The surface covered by the binder was a largely helical face of a FixJ family two-component response regulator, possibly a single domain of the full protein. It offered tryptophans beside small nonpolar residues, a loop carrying a glutamate and a glutamine, and a helix near the C-terminus. The binder was an antibody Fv, numbered here sequentially along each chain rather than by an antibody scheme.

Target sequence: MTENSTGDVLALIPYDMQRSMRYLVNAVVGVLTICDNADDFAQHSRQKIYAVALIPASLPTQEWWTLWGLLSTMEPQPSILVYTLSSDFPMWSAVLEAGGFDVLVAPFTEVNLRTAVESATNYFYQRLTY

Starting design: VH: QVQLQQSGTELKKPGASVKISCKATGYIFIMFNIEWIKQRPGHGLEWIGEIYPYNGYTNYNENFKGKATFTANTSSNTVYMQLSSLTSEDSAVYYCARKTGRYVLKYWGQGTLVTVSA VL: DIVMTQSQKFMSTSVGDRVSVTCKASQNIYKYLAWYQEKPGQSPKTLIYSASTRDSGVPDRFTGSASGTDFTLTITNVQSEDLAEYFCQQTLSRRLTFGGGTKLEIK

Nothing was measured at the bench: every structure and every effect was computed. Each step introduced mutations into the best design so far, called the reference, and was compared with it.

## Step 1: CDR-L1

Light-chain p.Tyr30Asn was predicted to impair binding. The tyrosine had rested against the target's Gln126, which the shorter asparagine only grazed. Losing the ring's broad surface was the likely cost, and the starting design remained the reference.

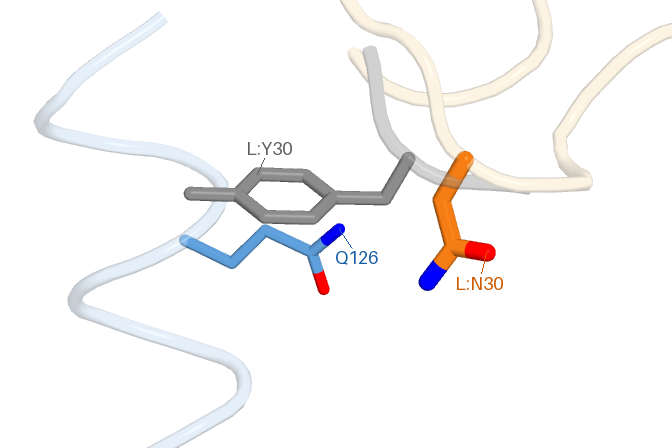
Light-chain p.Tyr30Asn beside Gln126, with the old side chain in gray, the new one in orange and the target in blue. Each close-up shows one of several predicted models, with close polar atoms joined by dashes; only those that persist from model to model count as bonds in the text.

## Step 2: CDR-H1 and CDR-H3

With heavy-chain p.Met31Phe + p.Thr100Phe + p.Tyr103Thr, predicted binding was essentially unchanged. Phe31 kept the methionine's place among the target's Trp65, Trp68, Met91, Ala94, Val95 and Ala98, and also reached Trp64. Phe100 lay against target Glu97, but Thr103 gave up the tyrosine's hydrogen bond to target Gln77. Gains and losses may have cancelled, and the reference stood.

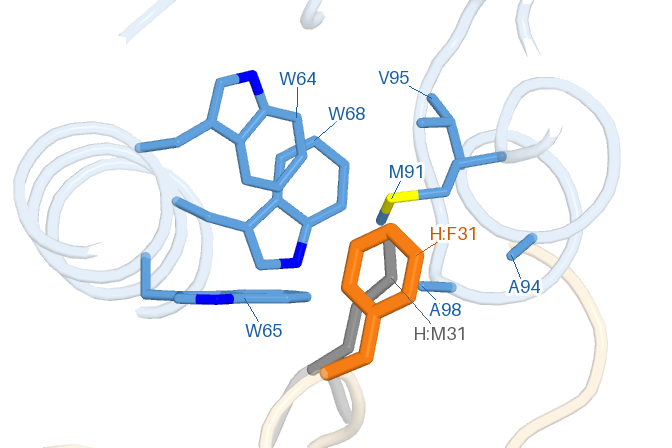
Heavy-chain p.Met31Phe among the target's Trp64, Trp65, Trp68, Met91, Ala94, Val95 and Ala98.

## Step 3: CDR-H2 and CDR-L3

Heavy-chain p.Tyr57Glu + light-chain p.Arg94Phe impaired predicted binding. Tyr57 had covered the target's Gly69, Leu70 and Thr73, whereas glutamate found no lasting partner. Arg94 had formed a salt bridge with target Glu75 and hydrogen bonds to the backbone from Ser72 to Met74. Phenylalanine touched Thr73 and Glu75 but could not replace that polar network. The whole binder shifted, and the pair was dropped.

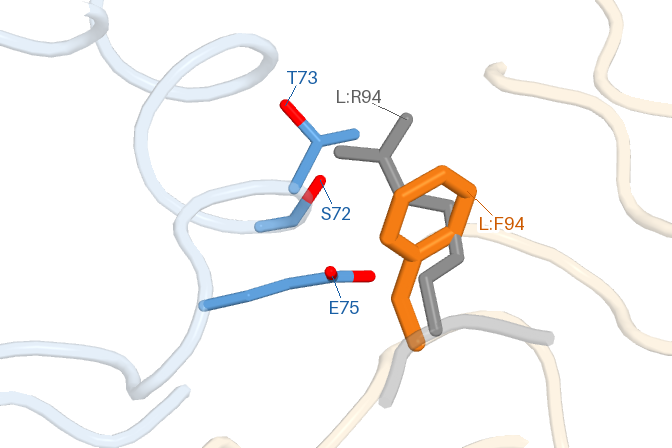
Light-chain p.Arg94Phe near the target's Ser72, Thr73 and Glu75, with the old binder superposed on the new pose.

## Step 4: CDR-H2 and CDR-H3

Heavy-chain p.Tyr57Ser + p.Lys99Asp was predicted to impair binding severely. The variant could not be placed reliably on the target, so its contacts were unknown. Serine removed the ring over target Gly69, Leu70 and Thr73, while aspartate reversed a charge near target Glu97. Either might have been responsible, and neither was kept.

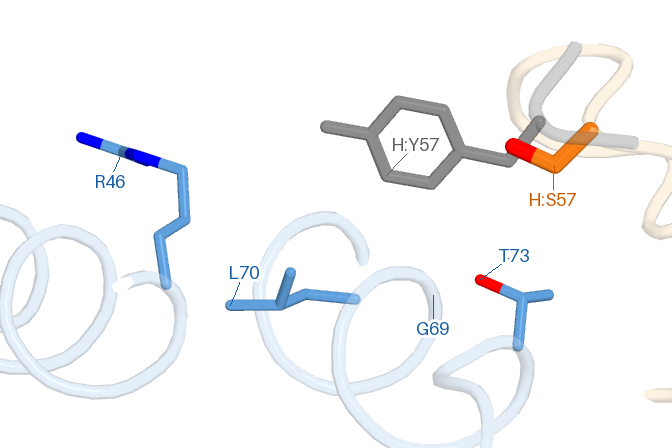
Heavy-chain p.Tyr57Ser with the target's Arg46, Gly69, Leu70 and Thr73.

## Step 5: Heavy-chain position 99

On its own, heavy-chain p.Lys99Glu greatly impaired predicted binding and was discarded. Both side chains only brushed target Glu97, so direct contacts explained little. An acid near Glu97 may have been repelled, or the lysine may have supported the shape of CDR-H3. Either idea would also fit the aspartate in step 4.

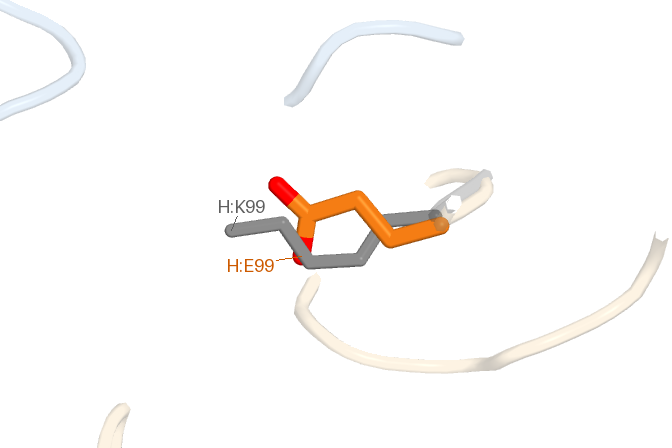
Heavy-chain p.Lys99Glu, with no target residue near enough to draw.

## Step 6: Three heavy-chain positions

Heavy-chain p.Tyr52Phe + p.Thr100Asn + p.Arg102Phe was predicted to improve binding. Phe52 lost the tyrosine's hydrogen bond to the backbone of target Trp65, but lay across Trp68, Gly69, Ser72 and Thr73. Asn100 met target Glu97 more closely than threonine had, and Phe102 kept the arginine's contact with target Tyr123. Nonpolar rings may have suited these surfaces better, though no mutation could be credited alone. All three entered the reference.

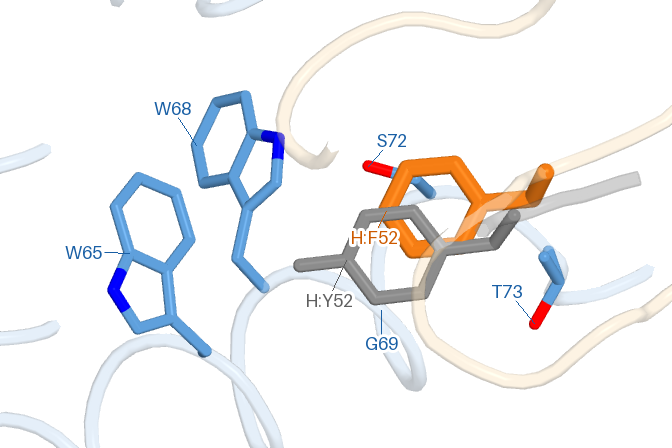
Heavy-chain p.Tyr52Phe with the target's Trp65, Trp68, Gly69, Ser72 and Thr73.

## Step 7: Heavy-chain position 28

Predicted binding was impaired by heavy-chain p.Ile28Phe. Both residues leaned on target Trp65, so the contacts did not explain the difference. The ring may simply have fitted less well than the compact, branched isoleucine, which stayed.

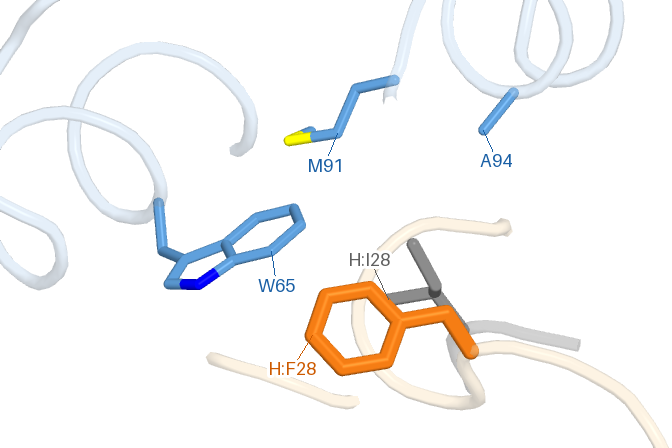
Heavy-chain p.Ile28Phe near the target's Trp65, Met91 and Ala94.

## Step 8: Three loops

Heavy-chain p.Phe32Tyr + p.Tyr57Phe + light-chain p.Arg94Lys sharply impaired predicted binding. Tyr32 added a hydrogen bond to target Glu97, and Phe57 covered target Gly69, Leu70 and Thr73. Lys94, however, lost the salt bridge to target Glu75 and the bond to the Met74 backbone, and contacts with Trp65, Trp68 and Gln126 thinned elsewhere. Lysine may have been a poor substitute for arginine's branched array of hydrogen-bond donors, but this was not isolated. The set was rejected.

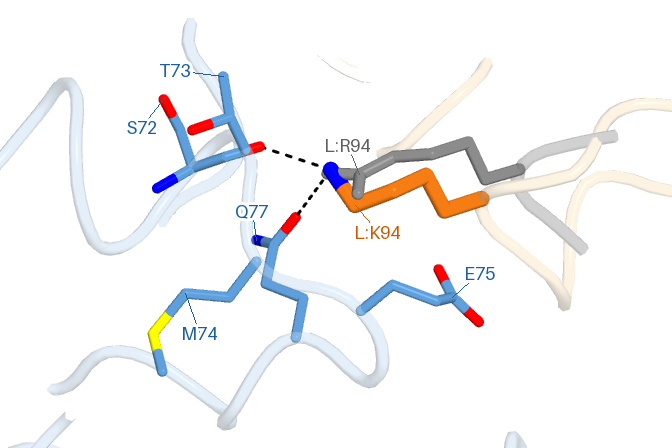
Light-chain p.Arg94Lys beside the target's Ser72, Thr73, Met74, Glu75 and Gln77.

## Step 9: Heavy-chain position 54

The single mutation heavy-chain p.Tyr54Asn was predicted to improve binding. Tyrosine had lain against target Trp65, whereas asparagine formed a hydrogen bond to that residue's backbone. Neighbouring heavy-chain Asn55 gained a bond to the backbone of target Gly69, although heavy-chain Phe52 slipped off Trp68. The small amide probably let CDR-H2 settle against the helix, and it joined the reference.

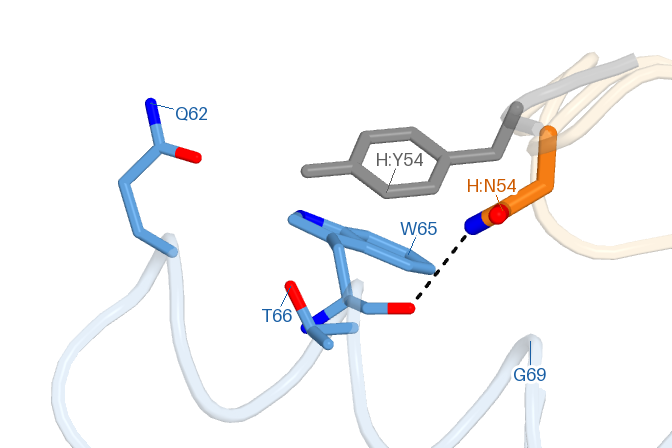
Heavy-chain p.Tyr54Asn with the target's Gln62, Trp65, Thr66 and Gly69.

## Step 10: CDR-L1 and CDR-L3

Light-chain p.Tyr32Phe + p.Leu92Phe brought a large predicted impairment of binding. Phe32 still met target Tyr123 and reached Arg127, but lacked the hydroxyl that had bonded to Gln126. Phe92 touched both Gln126 and Arg127. The lost bond or the added bulk could have been at fault, and the reference was retained.

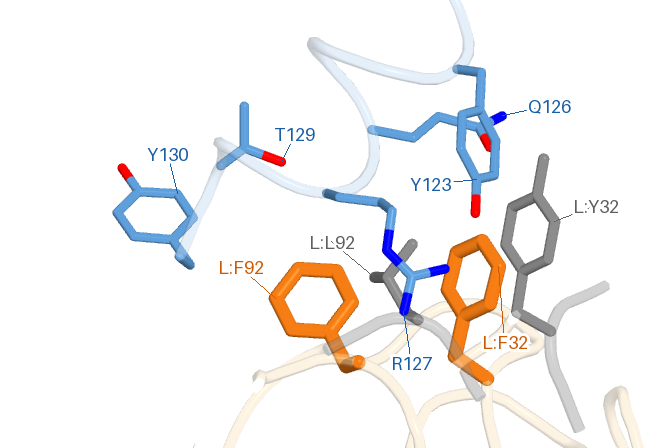
Light-chain p.Tyr32Phe + p.Leu92Phe with the target's Tyr123, Gln126, Arg127, Thr129 and Tyr130.

## Step 11: CDR-H1 and CDR-L3

Heavy-chain p.Asn33Trp + light-chain p.Ser93Thr improved predicted binding. Neither original residue had held a stable contact. Trp33 reached the target, lying against Thr73 and bonding to the backbone of Ser72, a double role suited to a large ring with its own NH group. Thr93 only skimmed target Arg127. The tryptophan seemed the likelier contributor, but the two were tested only together, and both were carried forward.

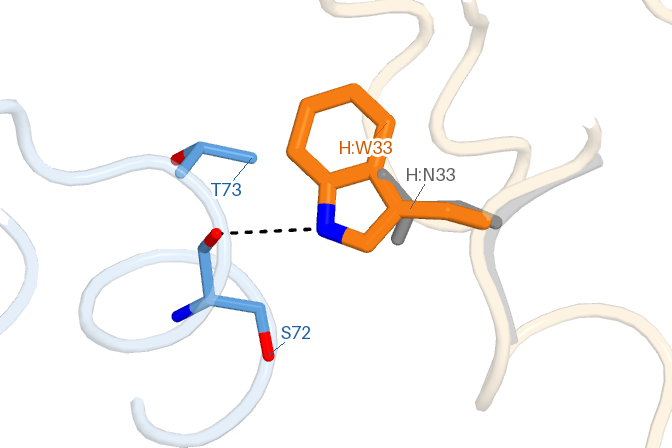
Heavy-chain p.Asn33Trp beside the target's Ser72 and Thr73.

## Step 12: All three heavy-chain loops

Heavy-chain p.Ile30Val + p.Asn55Arg + p.Arg98Phe was predicted to impair binding greatly, and no trustworthy complex emerged. In the reference, Ile30 touched target Trp65, Asn55 bonded to the Gly69 backbone, and Arg98 formed a salt bridge with Glu97. The mutations put all of these at risk, so the blame could not be divided. None was kept.

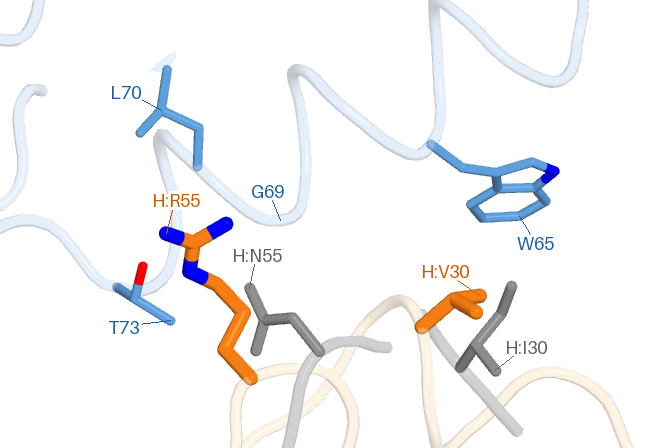
Heavy-chain p.Ile30Val + p.Asn55Arg near the target's Trp65, Gly69, Leu70 and Thr73.

## Step 13: Heavy-chain position 31

Heavy-chain p.Met31Tyr severely impaired predicted binding and left the binder's placement uncertain. Methionine had filled the nonpolar hollow between the target's Trp65, Trp68, Met91 and Val95. Phenylalanine had been accommodated in step 2, so burying a hydroxyl was a more plausible problem than the ring itself, although the surrounding design had changed since then. Methionine stayed.

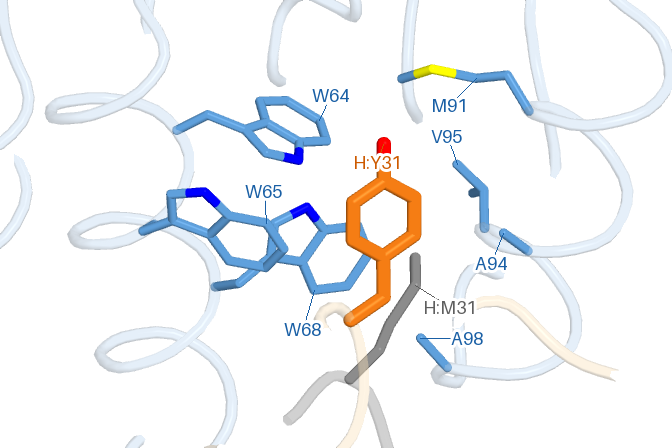
Heavy-chain p.Met31Tyr among the target's Trp64, Trp65, Trp68, Met91, Ala94, Val95 and Ala98.

## Step 14: Light-chain position 94

For light-chain p.Arg94Met, the prediction was strongly impaired binding, with no dependable arrangement of the complex. Arginine had paired with target Glu75 and bonded to Gln77 and the backbone of Ser72 and Met74. Methionine offered length without charge or side-chain donors. Taken with the phenylalanine and lysine variants, this suggested a need for the guanidinium group itself, and arginine remained.

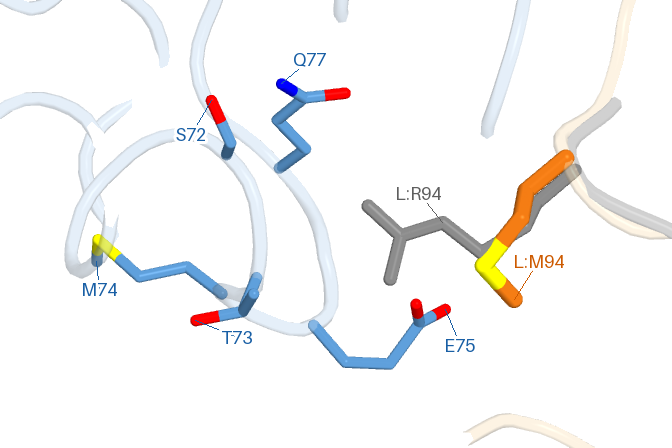
Light-chain p.Arg94Met, superposed on the earlier design's pose, near the target's Ser72, Thr73, Met74, Glu75 and Gln77.

## Step 15: CDR-H3 and CDR-L3

Heavy-chain p.Arg98His + p.Tyr103Leu + light-chain p.Leu92Phe was predicted to impair binding. His98 lost the salt bridge to target Glu97, and Leu103 lost the hydrogen bond to target Gln77. Phe92 met target Arg127 and Thr129 in place of Gln126 and Arg127. Further light-chain contacts with Arg127 apparently failed to offset these losses and others at Tyr123 and Ser72. The reference held.

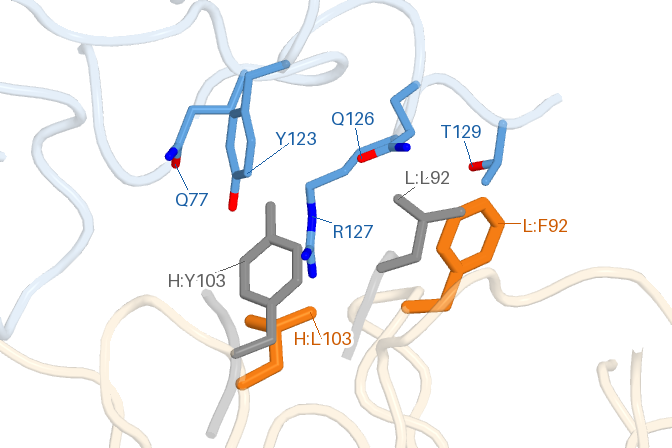
Light-chain p.Leu92Phe + heavy-chain p.Tyr103Leu with the target's Gln77, Tyr123, Gln126, Arg127 and Thr129.

## Step 16: Positions 32 and 93

Heavy-chain p.Phe32Trp + light-chain p.Thr93Tyr impaired predicted binding by a wide margin. Phe32 had lain against target Glu97 and Ala98, while tryptophan kept only Ala98. Tyr93 made fuller contact with target Arg127. These modest changes did not explain so large an effect, though the extra bulk may have fitted poorly. Both mutations were dropped.

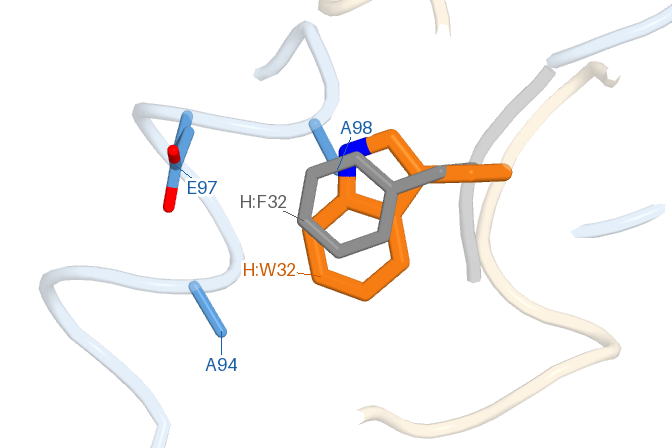
Heavy-chain p.Phe32Trp near the target's Ala94, Glu97 and Ala98.

## Step 17: CDR-H1 and CDR-H2

Heavy-chain p.Phe32Arg + p.Phe52Ile was predicted to impair binding drastically, with no credible docking. The pair removed one ring from target Glu97 and Ala98 and another from Trp68, Gly69, Ser72 and Thr73. Flat faces may have suited these spots better than a flexible charge or a branched chain, but the effects were inseparable. The reference was unchanged.

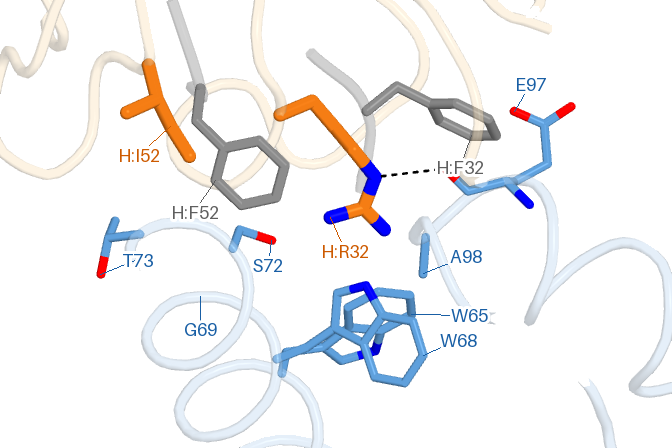
Heavy-chain p.Phe32Arg + p.Phe52Ile with the target's Trp65, Trp68, Gly69, Ser72, Thr73, Glu97 and Ala98.

## What the target wanted

The best design came from step 11 and carried heavy-chain p.Asn33Trp + p.Tyr52Phe + p.Tyr54Asn + p.Thr100Asn + p.Arg102Phe + light-chain p.Ser93Thr. It was predicted to bind far better than the starting design, with a confidently modelled interface.

Final design: VH: QVQLQQSGTELKKPGASVKISCKATGYIFIMFWIEWIKQRPGHGLEWIGEIFPNNGYTNYNENFKGKATFTANTSSNTVYMQLSSLTSEDSAVYYCARKNGFYVLKYWGQGTLVTVSA VL: DIVMTQSQKFMSTSVGDRVSVTCKASQNIYKYLAWYQEKPGQSPKTLIYSASTRDSGVPDRFTGSASGTDFTLTITNVQSEDLAEYFCQQTLTRRLTFGGGTKLEIK

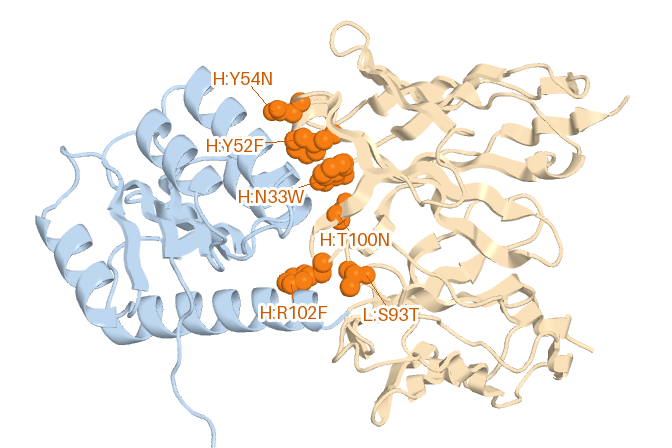
The whole final complex, with the target in pale blue, the binder in pale orange and side chains that differ from the start as orange spheres.

The predictions favored nonpolar side chains around the target's tryptophans: heavy-chain Met31 in the hollow, with Ile28 and Ile30 against Trp65. Along the target's helix from Trp65 to Thr73, they favored rings at heavy-chain 33, 52 and 57, together with small amides at 54 and 55 that bonded to the backbone. Heavy-chain Phe32 covered target Glu97 and Ala98.

Each of the two target glutamates was paired with an arginine, Glu75 with light-chain Arg94 and Glu97 with heavy-chain Arg98, while heavy-chain Tyr103 bonded to target Gln77. At the C-terminal helix, the favored design set heavy-chain Phe102 and light-chain Tyr30, Tyr32 and Leu92 against the target's Tyr123, Gln126 and Arg127.

The clearest things to avoid, each tested alone, were losing light-chain Arg94, an acid at heavy-chain 99, tyrosine at heavy-chain 31 and, less severely, phenylalanine at heavy-chain 28 or asparagine at light-chain 30. The predictions also leaned against replacing heavy-chain Phe32, Tyr57 or Arg98, or light-chain Tyr32 or Leu92, although that evidence came only from combined mutations.